# Reshaping a minibinder against DsrE

A methionine juts from a helix of the sulfur reduction protein DsrE, offering a flexible, oily side chain to an approaching binder. The surrounding surface mixes leucines and aromatic rings with lysines and other polar groups. Here we follow a 75-residue helical minibinder as it is mutated against that surface. All effects on binding are computed from structures that are themselves predictions, and none has been measured.

Target sequence: MESDKLKVVFHLDLDDTPTLMLALKFINNLFKDVGQENAEVAVLANAFAVKLFVKDSNTKFKEQLENLHNWGVKFYVCNNALNTHCIDKSAIFEFCEIVPAGITKLIELQKEGYAYVKT

Starting binder sequence: SEEERKEELAEFLFEFFVDELENEMAMKGGKDKEANQKIYDRLVNMMEEVYEEFGVDEFFEEDVKKFKEVFEKLQ

Here is the predicted structure of the unmutated complex.
């Protein structure tokens, strides 16, 4: 049930590969430590990080991101950031949820009990 | 030193790929040797690209030998 799970949101705001890989590594460590069924994990991308979720630009991580989504990880992408970078919503991986403002979603998740981790 | 930084980075990358191999074999391959071979081959190709991108391709040959040993133990 909800109160027994560890809840965490990983906040990405840079479009560089090392930052993404570190977040993915931490998610894997968490799942290995407590079991995937015992954690609720979100990843939120705003600012430059929205570029990491463009289908045609980030093909080498597509499989890993899909696998995490199939394990229940929620990927949130900030629409304001997409507009700033002139990226069409249709260019973003389909498993991502586009939210109007990333900062609002981060606050909402934390109010729901998600710990905040910035990589 | 620059050499120490490269070694630390290569170690991080190696652990990243071992994690992904373990995860994908558990989720997708299981006991299917052909599926596991496809997972392994894809990850080796990605390792080569990523090691070159990060400037640590000098560690690739040694690390891929270790990666193969991990793969064999997981089967």
């Amino acid at each position: 049930m909800e109160s027994d799970k560890l809840k965490v949101v990983f906040h990405l705001d840079l479009d560089d590969t090392p930052t993404l890989m570190l977040a993915l590594k931490f998610i894997n460590n968490l799942f290995k430590d407590v079991g995937q069924e015992n954690a609720e994990v979100a990843v939120l991308a705003n600012a430059f990080a929205v570029k990491l979720f463009v289908k045609d630009s980030n093909t080498k991580f597509k499989e890993q991101l899909e696998n995490l989504h199939n394990w229940g990880v929620k990927f949130y992408v900030c629409n304001n950031a997409l507009n700033t970078h002139c990226i069409d919503k249709s260019a973003i991986f389909e498993f991502c949820e586009i939210v109007p403002a990333g900062i609002t979603k981060l606050i909402e998740l934390q109010k729901e009990g998600y710990a905040y981790v910035k990589t | 030193s620059e050499e120490e930084r490269k070694e630390e980075l290569a170690e991080f990358l190696f652990e990243f790929f071992v994690d992904e191999l373990e995860n994908e074999m558990a989720m997708k391959g299981g006991k299917d040797k052909e599926a596991n071979q496809k997972i392994y081959d894809r990850l080796v190709n990605m390792m080569e690209e990523v090691y070159e991108e990060f400037g640590v391709d000098e560690f690739f040959e040694e690390d891929v030998k270790k990666f193969k040993e991990v793969f064999e133990k997981l089967q």

The methionine is the target's M21. In the starting model, it is surrounded by F12, L13 and F16 from the binder's first helix and by V50 and F54 from its second. Farther along the first helix, the binder's M27 rests against the target's N67 and W71.

Charged pairs accompany this packing. The binder's D19 pairs with the target's K25 and K32, its E22 with K32, its K28 with E63, and its E53 with K60.

Each trial makes one mutation in the parent sequence, meaning the best design so far, and is judged against that parent.

## Trial 1: E53→D

E53→D shortens an acidic side chain in the binder's second helix, and predicted affinity is essentially unchanged. Glutamate forms a salt bridge with the target's K60, and aspartate, though a methylene group shorter, does the same. The long, flexible lysine can probably adjust to either partner. The starting design remains the parent sequence.

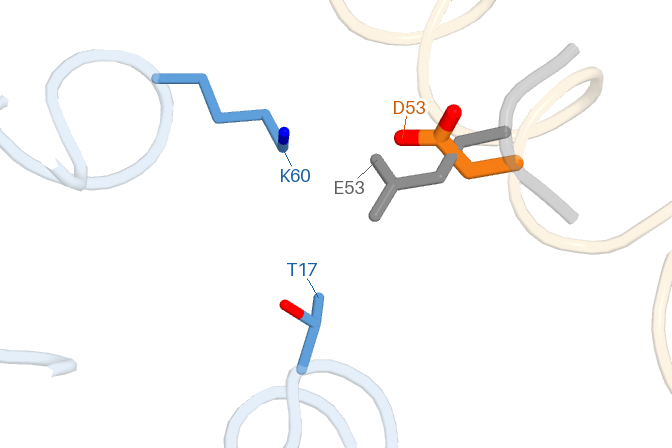
E53→D near the target's T17 and K60, with the old side chain in gray, the new one in orange and target residues in blue. These views use one predicted model apiece and draw its polar contacts as dashes; the discussion ignores those that don't recur across predictions.

## Trial 2: F54→L

With F54→L, at the next position in the second helix, the design is predicted to bind more tightly. Phenylalanine lies against the target's T17, P18 and M21. The smaller leucine keeps T17 and P18 but gives up M21, which now meets the binder's F17.

Elsewhere, the binder's E22 loses its salt bridge to the target's K32, and its N23 loses a hydrogen bond to the target's N28. One reading is that better hydrophobic packing around M21 outweighs those polar losses. F54→L joins the parent sequence.

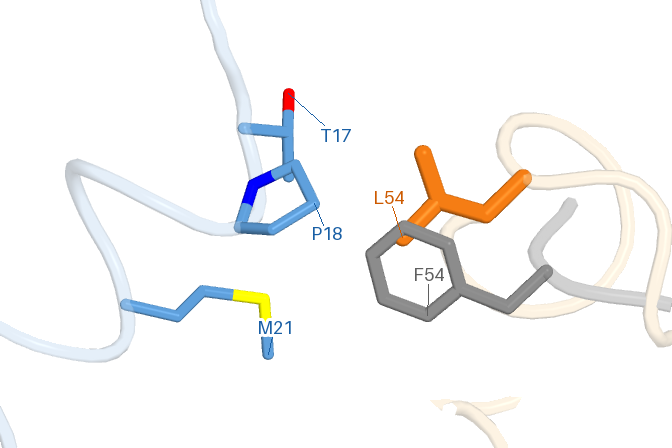
F54→L alongside the target's T17, P18 and M21.

## Trial 3: E53→T

E53→T comes out behind in the prediction. In the current parent, the binder's E53 makes a hydrogen bond to the target's T17 as well as the salt bridge to K60. Threonine, short and uncharged, makes neither and only grazes K60.

Since aspartate is tolerated here in the starting design, the negative charge seems to matter more than the exact length. E53 stays.

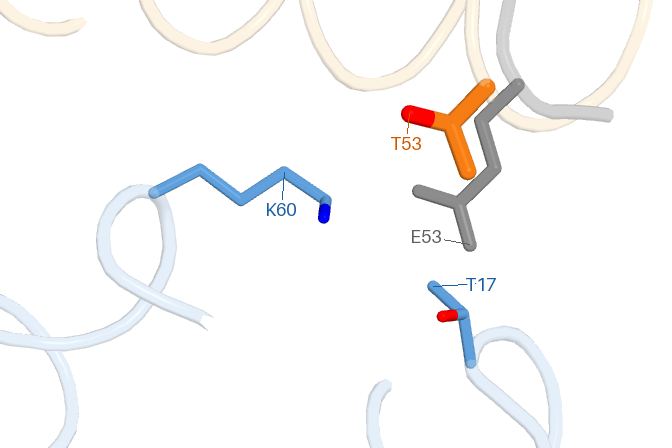
E53→T with the target's T17 and K60.

## Trial 4: L13→E

L13→E puts an acid in the binder's first helix, and predicted affinity is far lower. Leucine sits against the target's M21, and so does glutamate, so the contacts alone do not explain the drop.

The likely cause is chemical. A carboxylate pressed against methionine must shed some of its surrounding water without gaining a charged partner in return. The parent sequence keeps L13.

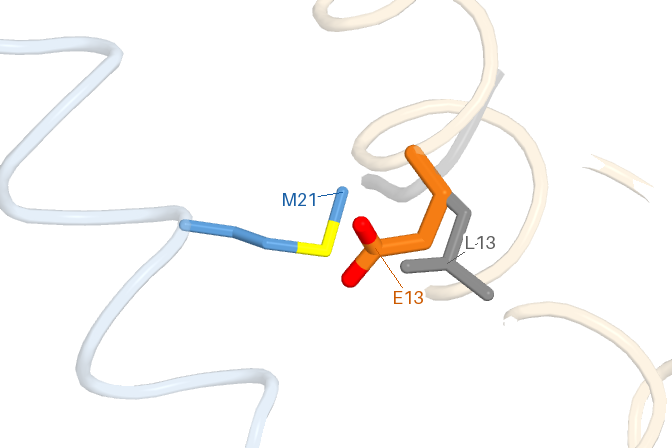
L13→E beside the target's M21.

## Trial 5: K28→L

K28→L, at the end of the binder's first helix, is predicted to bind much more tightly. Lysine forms a salt bridge with the target's E63, whereas leucine settles against the target's W71.

Tryptophan's broad ring system is a good surface for a branched hydrocarbon. Covering it plausibly gains more than the ion pair provides, because water competes strongly for charges near the edge of an interface. The parent sequence now carries both K28→L and F54→L.

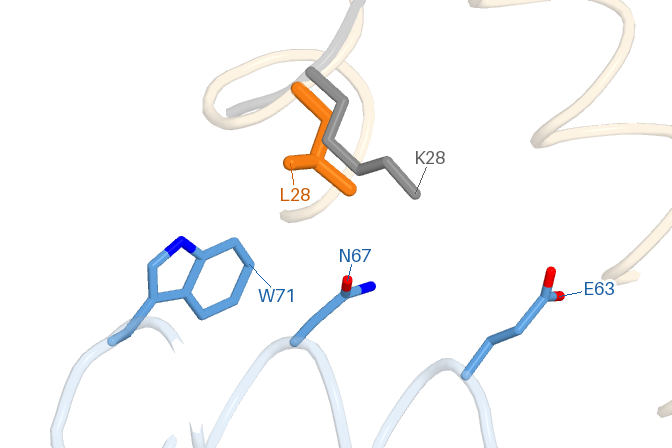
K28→L among the target's E63, N67 and W71.

## Trial 6: E48→Q

Removing a charge from the binder's second helix with E48→Q is predicted to be harmless, though it brings no gain. Neither glutamate nor glutamine makes lasting contact with DsrE. Both suit a helix and are similar in size, which may be why the exchange matters so little. The mutation is not kept.

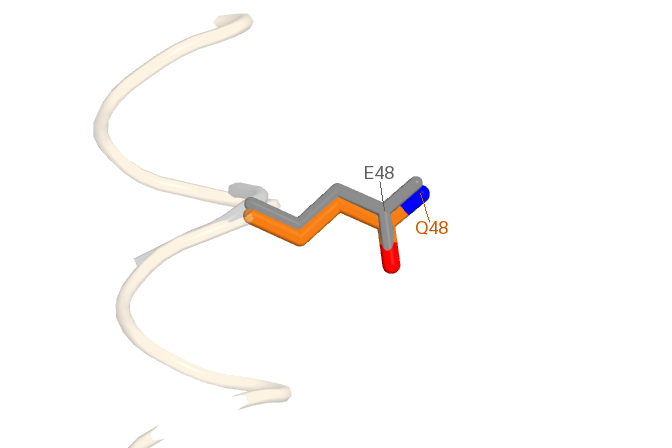
E48→Q, with no target residue near enough to be drawn.

## Trial 7: V50→I

V50→I enlarges a hydrophobic side chain in the second helix and comes out about level with the parent in the prediction. Valine touches the target's M21 and K60. Isoleucine retains both and also reaches the target's F61.

There appears to be room for the extra carbon, but an added contact does not automatically raise predicted affinity. The parent sequence retains V50.

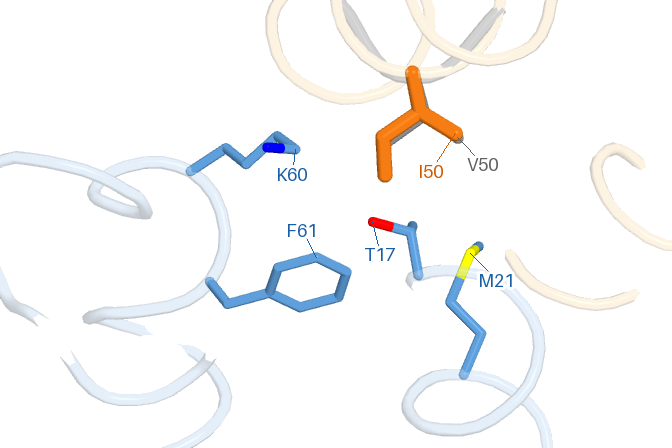
V50→I with the target's T17, M21, K60 and F61.

## Trial 8: F59→Y

F59→Y adds a hydroxyl to a ring in the binder's third helix, and the modelled interface is neither better nor worse. Neither ring consistently touches the target, which is engaged by the first two helices. The hydroxyl presumably has no partner to find on DsrE, and F59 stays.

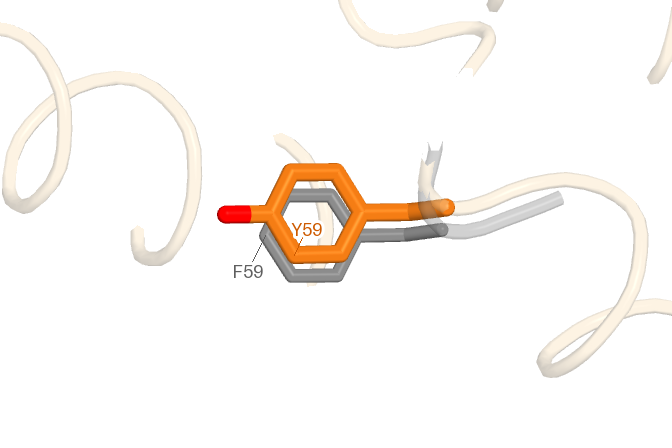
F59→Y, with no target residue close enough to appear.

## Trial 9: N45→K

Predicted affinity holds steady when N45→K adds a positive charge to the second helix. Asparagine has no persistent contact with DsrE, and the longer lysine finds none either. Its neighbor in the binder, M46, does touch the target, but consecutive side chains in a helix point about 100 degrees apart and can have very different roles. The parent sequence is unchanged.

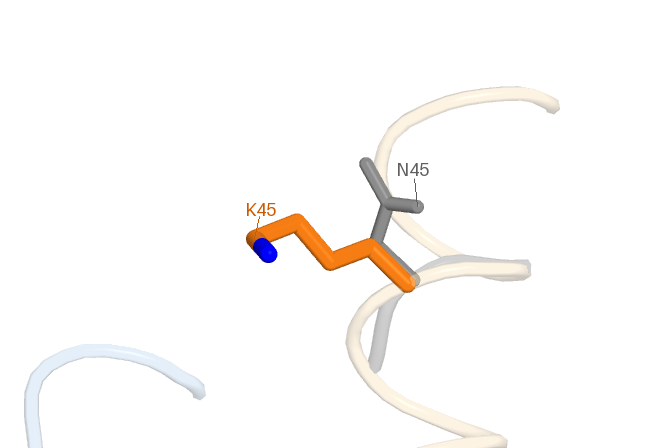
N45→K, with no target residue within drawing range.

## Trial 10: A26→E

A26→E, late in the binder's first helix, is predicted to be neutral. Neither the small alanine nor the larger, charged glutamate engages the target in a sustained way. The new acid can probably stay in water, where its charge costs little. This mutation is also left behind.

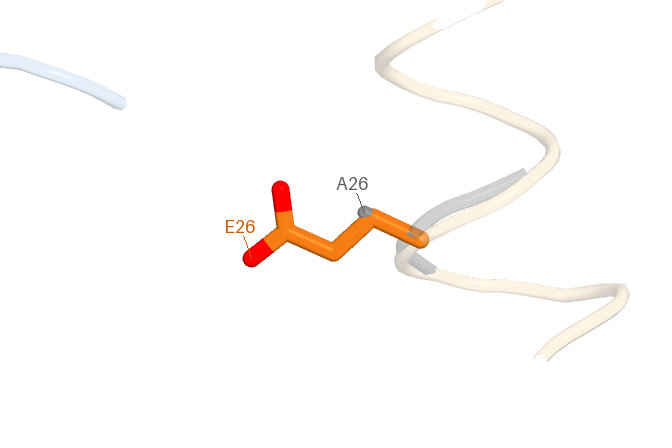
A26→E, with no target residue nearby to show.

## Trial 11: L13→E on the updated parent

L13→E returns, now in a parent containing L28, and the design is predicted to bind more weakly. As before, both leucine and glutamate lie against the target's M21.

The setback is less severe than in trial 4, for reasons these contacts do not reveal. Seeing the same direction in both backgrounds supports the idea that an acid is a poor match for this nonpolar spot. L13 is retained.

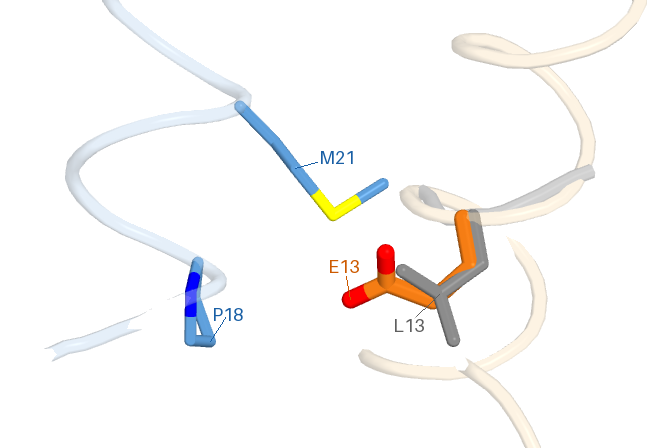
L13→E near the target's P18 and M21.

## Trial 12: F16→D

When F16→D replaces a ring in the middle of the first helix with a short acid, the modelled interface deteriorates. Phenylalanine spans the target's M21 and L24, while aspartate reaches only M21. The binder's F12 and V50 also lose touch with M21.

These wider losses suggest that F16 helps organize the hydrophobic cluster around the methionine. Aspartate's charge and its low preference for helices may add to the cost. The parent sequence keeps F16.

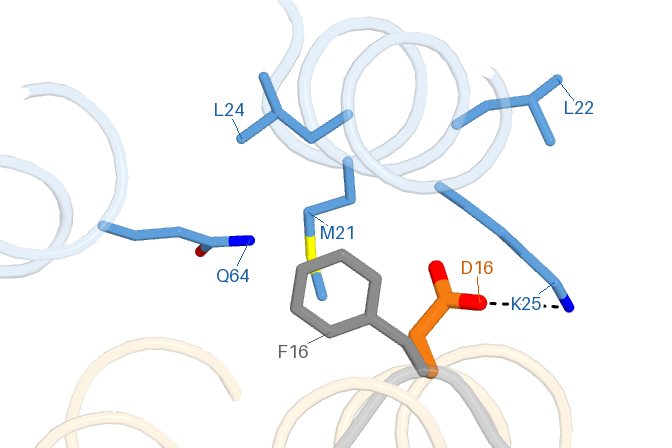
F16→D with the target's M21, L22, L24, K25 and Q64.

## Trial 13: M46→S

M46→S, in the binder's second helix, is predicted to be harmful. Methionine stretches across the target's K60 and F61. Serine still touches K60 and makes a hydrogen bond to its backbone, but no longer reaches F61, which the binder's F16 now contacts.

Apparently neither new interaction makes up for the loss of a long nonpolar side chain between the two proteins. M46 stays in place.

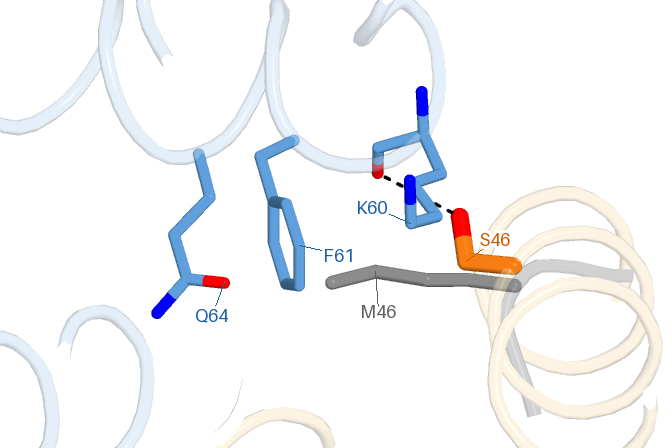
M46→S beside the target's K60, F61 and Q64.

## Trial 14: L28→E

Predicted affinity is lower with L28→E. The binder's leucine rests on the target's W71, whereas glutamate leaves that ring and merely brushes the target's N67.

Side chains of either charge have now fared worse than leucine here, and neither packs against the tryptophan. That points to the missing nonpolar contact as the likely common cause. L28 remains in the parent sequence.

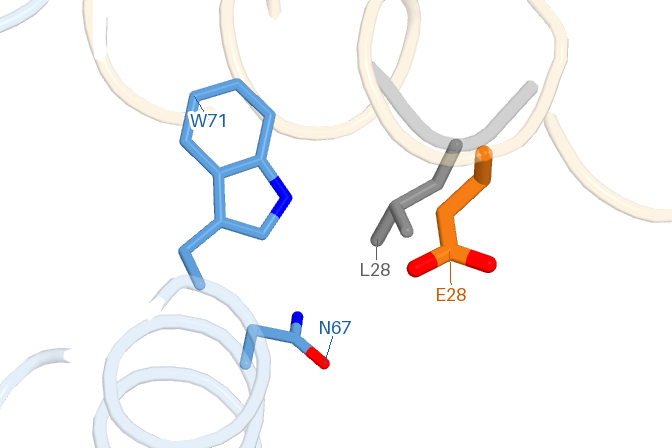
L28→E with the target's N67 and W71.

## Trial 15: L28→F

L28→F places an aromatic ring at the same binder position and comes out behind in the prediction. Phenylalanine might seem a natural partner for tryptophan, but in the model it lies against the target's N67, and leucine's contact with W71 is lost.

Hydrophobicity alone therefore seems insufficient. Leucine's compact, branched shape may fit against W71 in a way the larger, rigid ring cannot. The leucine is kept.

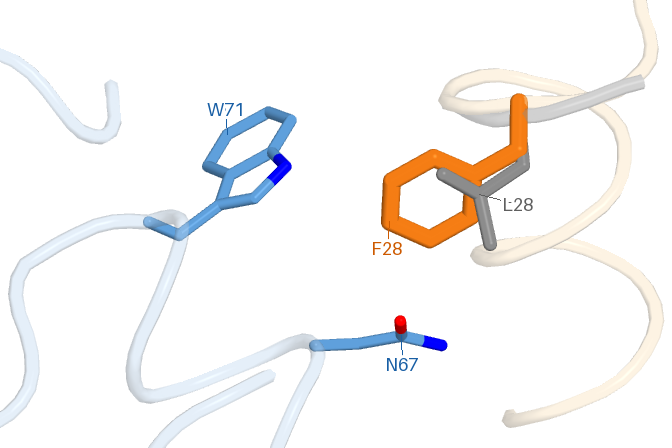
L28→F next to the target's N67 and W71.

## Trial 16: L54→R

With L54→R in the second helix, the binder is predicted to bind far more weakly. Leucine covers the target's T17 and P18, while arginine keeps only P18. The binder's neighboring E53 also loses its hydrogen bond to T17.

Both phenylalanine and leucine touch T17 from this position. A long, charged side chain probably suits this small patch poorly and disturbs its neighbor as well. The parent sequence retains L54.

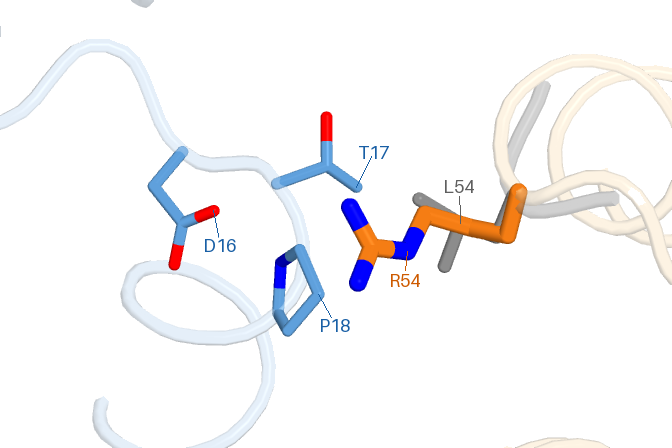
L54→R near the target's D16, T17 and P18.

## Trial 17: F17→Y

F17→Y adds a hydroxyl to a ring in the binder's first helix, and the modelled interface deteriorates. Tyrosine touches the target's M21, as phenylalanine does, but the binder's L54 loses contact with the target's T17.

The hydroxyl may be hard to accommodate among closely packed side chains, nudging the second helix out of place. The same substitution is predicted to be harmless at binder position 59, away from the interface. F17 is kept.

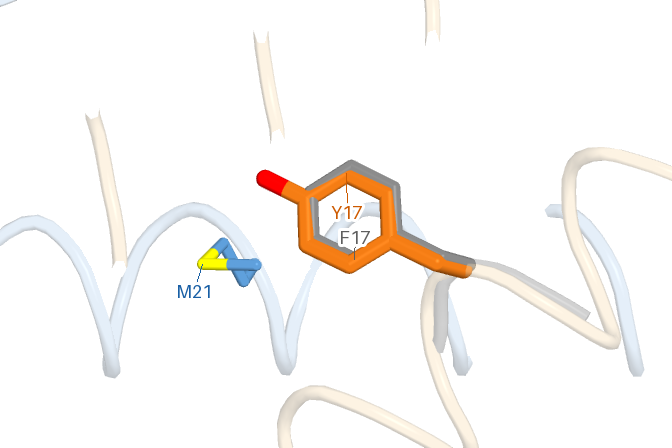
F17→Y beside the target's M21.

## The resulting design: K28→L and F54→L

The best design overall carries K28→L and F54→L. It is predicted to bind much more tightly than the starting binder, and its interface is modelled with confidence.

Final binder sequence: SEEERKEELAEFLFEFFVDELENEMAMLGGKDKEANQKIYDRLVNMMEEVYEELGVDEFFEEDVKKFKEVFEKLQ

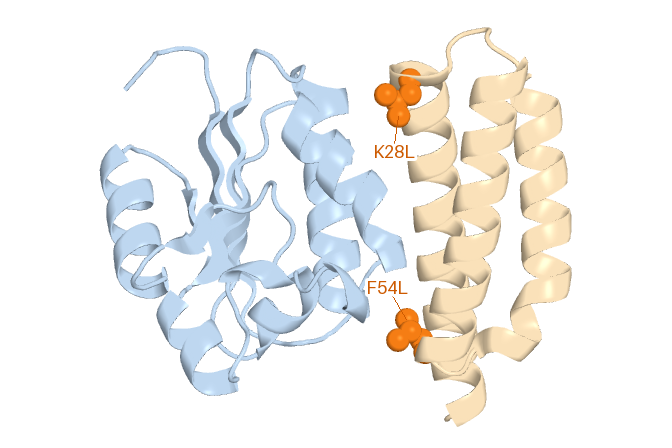
The whole final complex, with DsrE in pale blue, the binder in pale orange and the side chains from K28→L and F54→L as orange spheres.

## What DsrE wants from a binder

The predictions favor a nonpolar cluster around the target's M21, built from the binder's F12, L13, F16, F17 and V50, with isoleucine equally acceptable at position 50. Beside this cluster, they prefer methionine to serine at position 46, where it covers the target's K60 and F61.

They also favor a leucine at each end of the interface. The binder's L28, against the target's W71, gives the largest predicted gain and outperforms lysine, glutamate and phenylalanine. Its L54, against the target's T17 and P18, outperforms phenylalanine and arginine.

Among polar positions, the predictions support an acid at binder position 53 to meet the target's K60. The final model also pairs the binder's D19 with the target's K25, its E20 with N28 and Q64, and its R42 with E63, although no trial tests these directly. The mutations tried at binder positions 26, 45, 48 and 59, which lack lasting target contact, make little predicted difference.

The changes to avoid, according to the predictions, are charges at binder positions 13, 16, 28 and 54, a tyrosine at 17, and small polar residues in place of M46 or E53. At positions 28 and 54, even a nonpolar ring is predicted to serve less well than a compact leucine.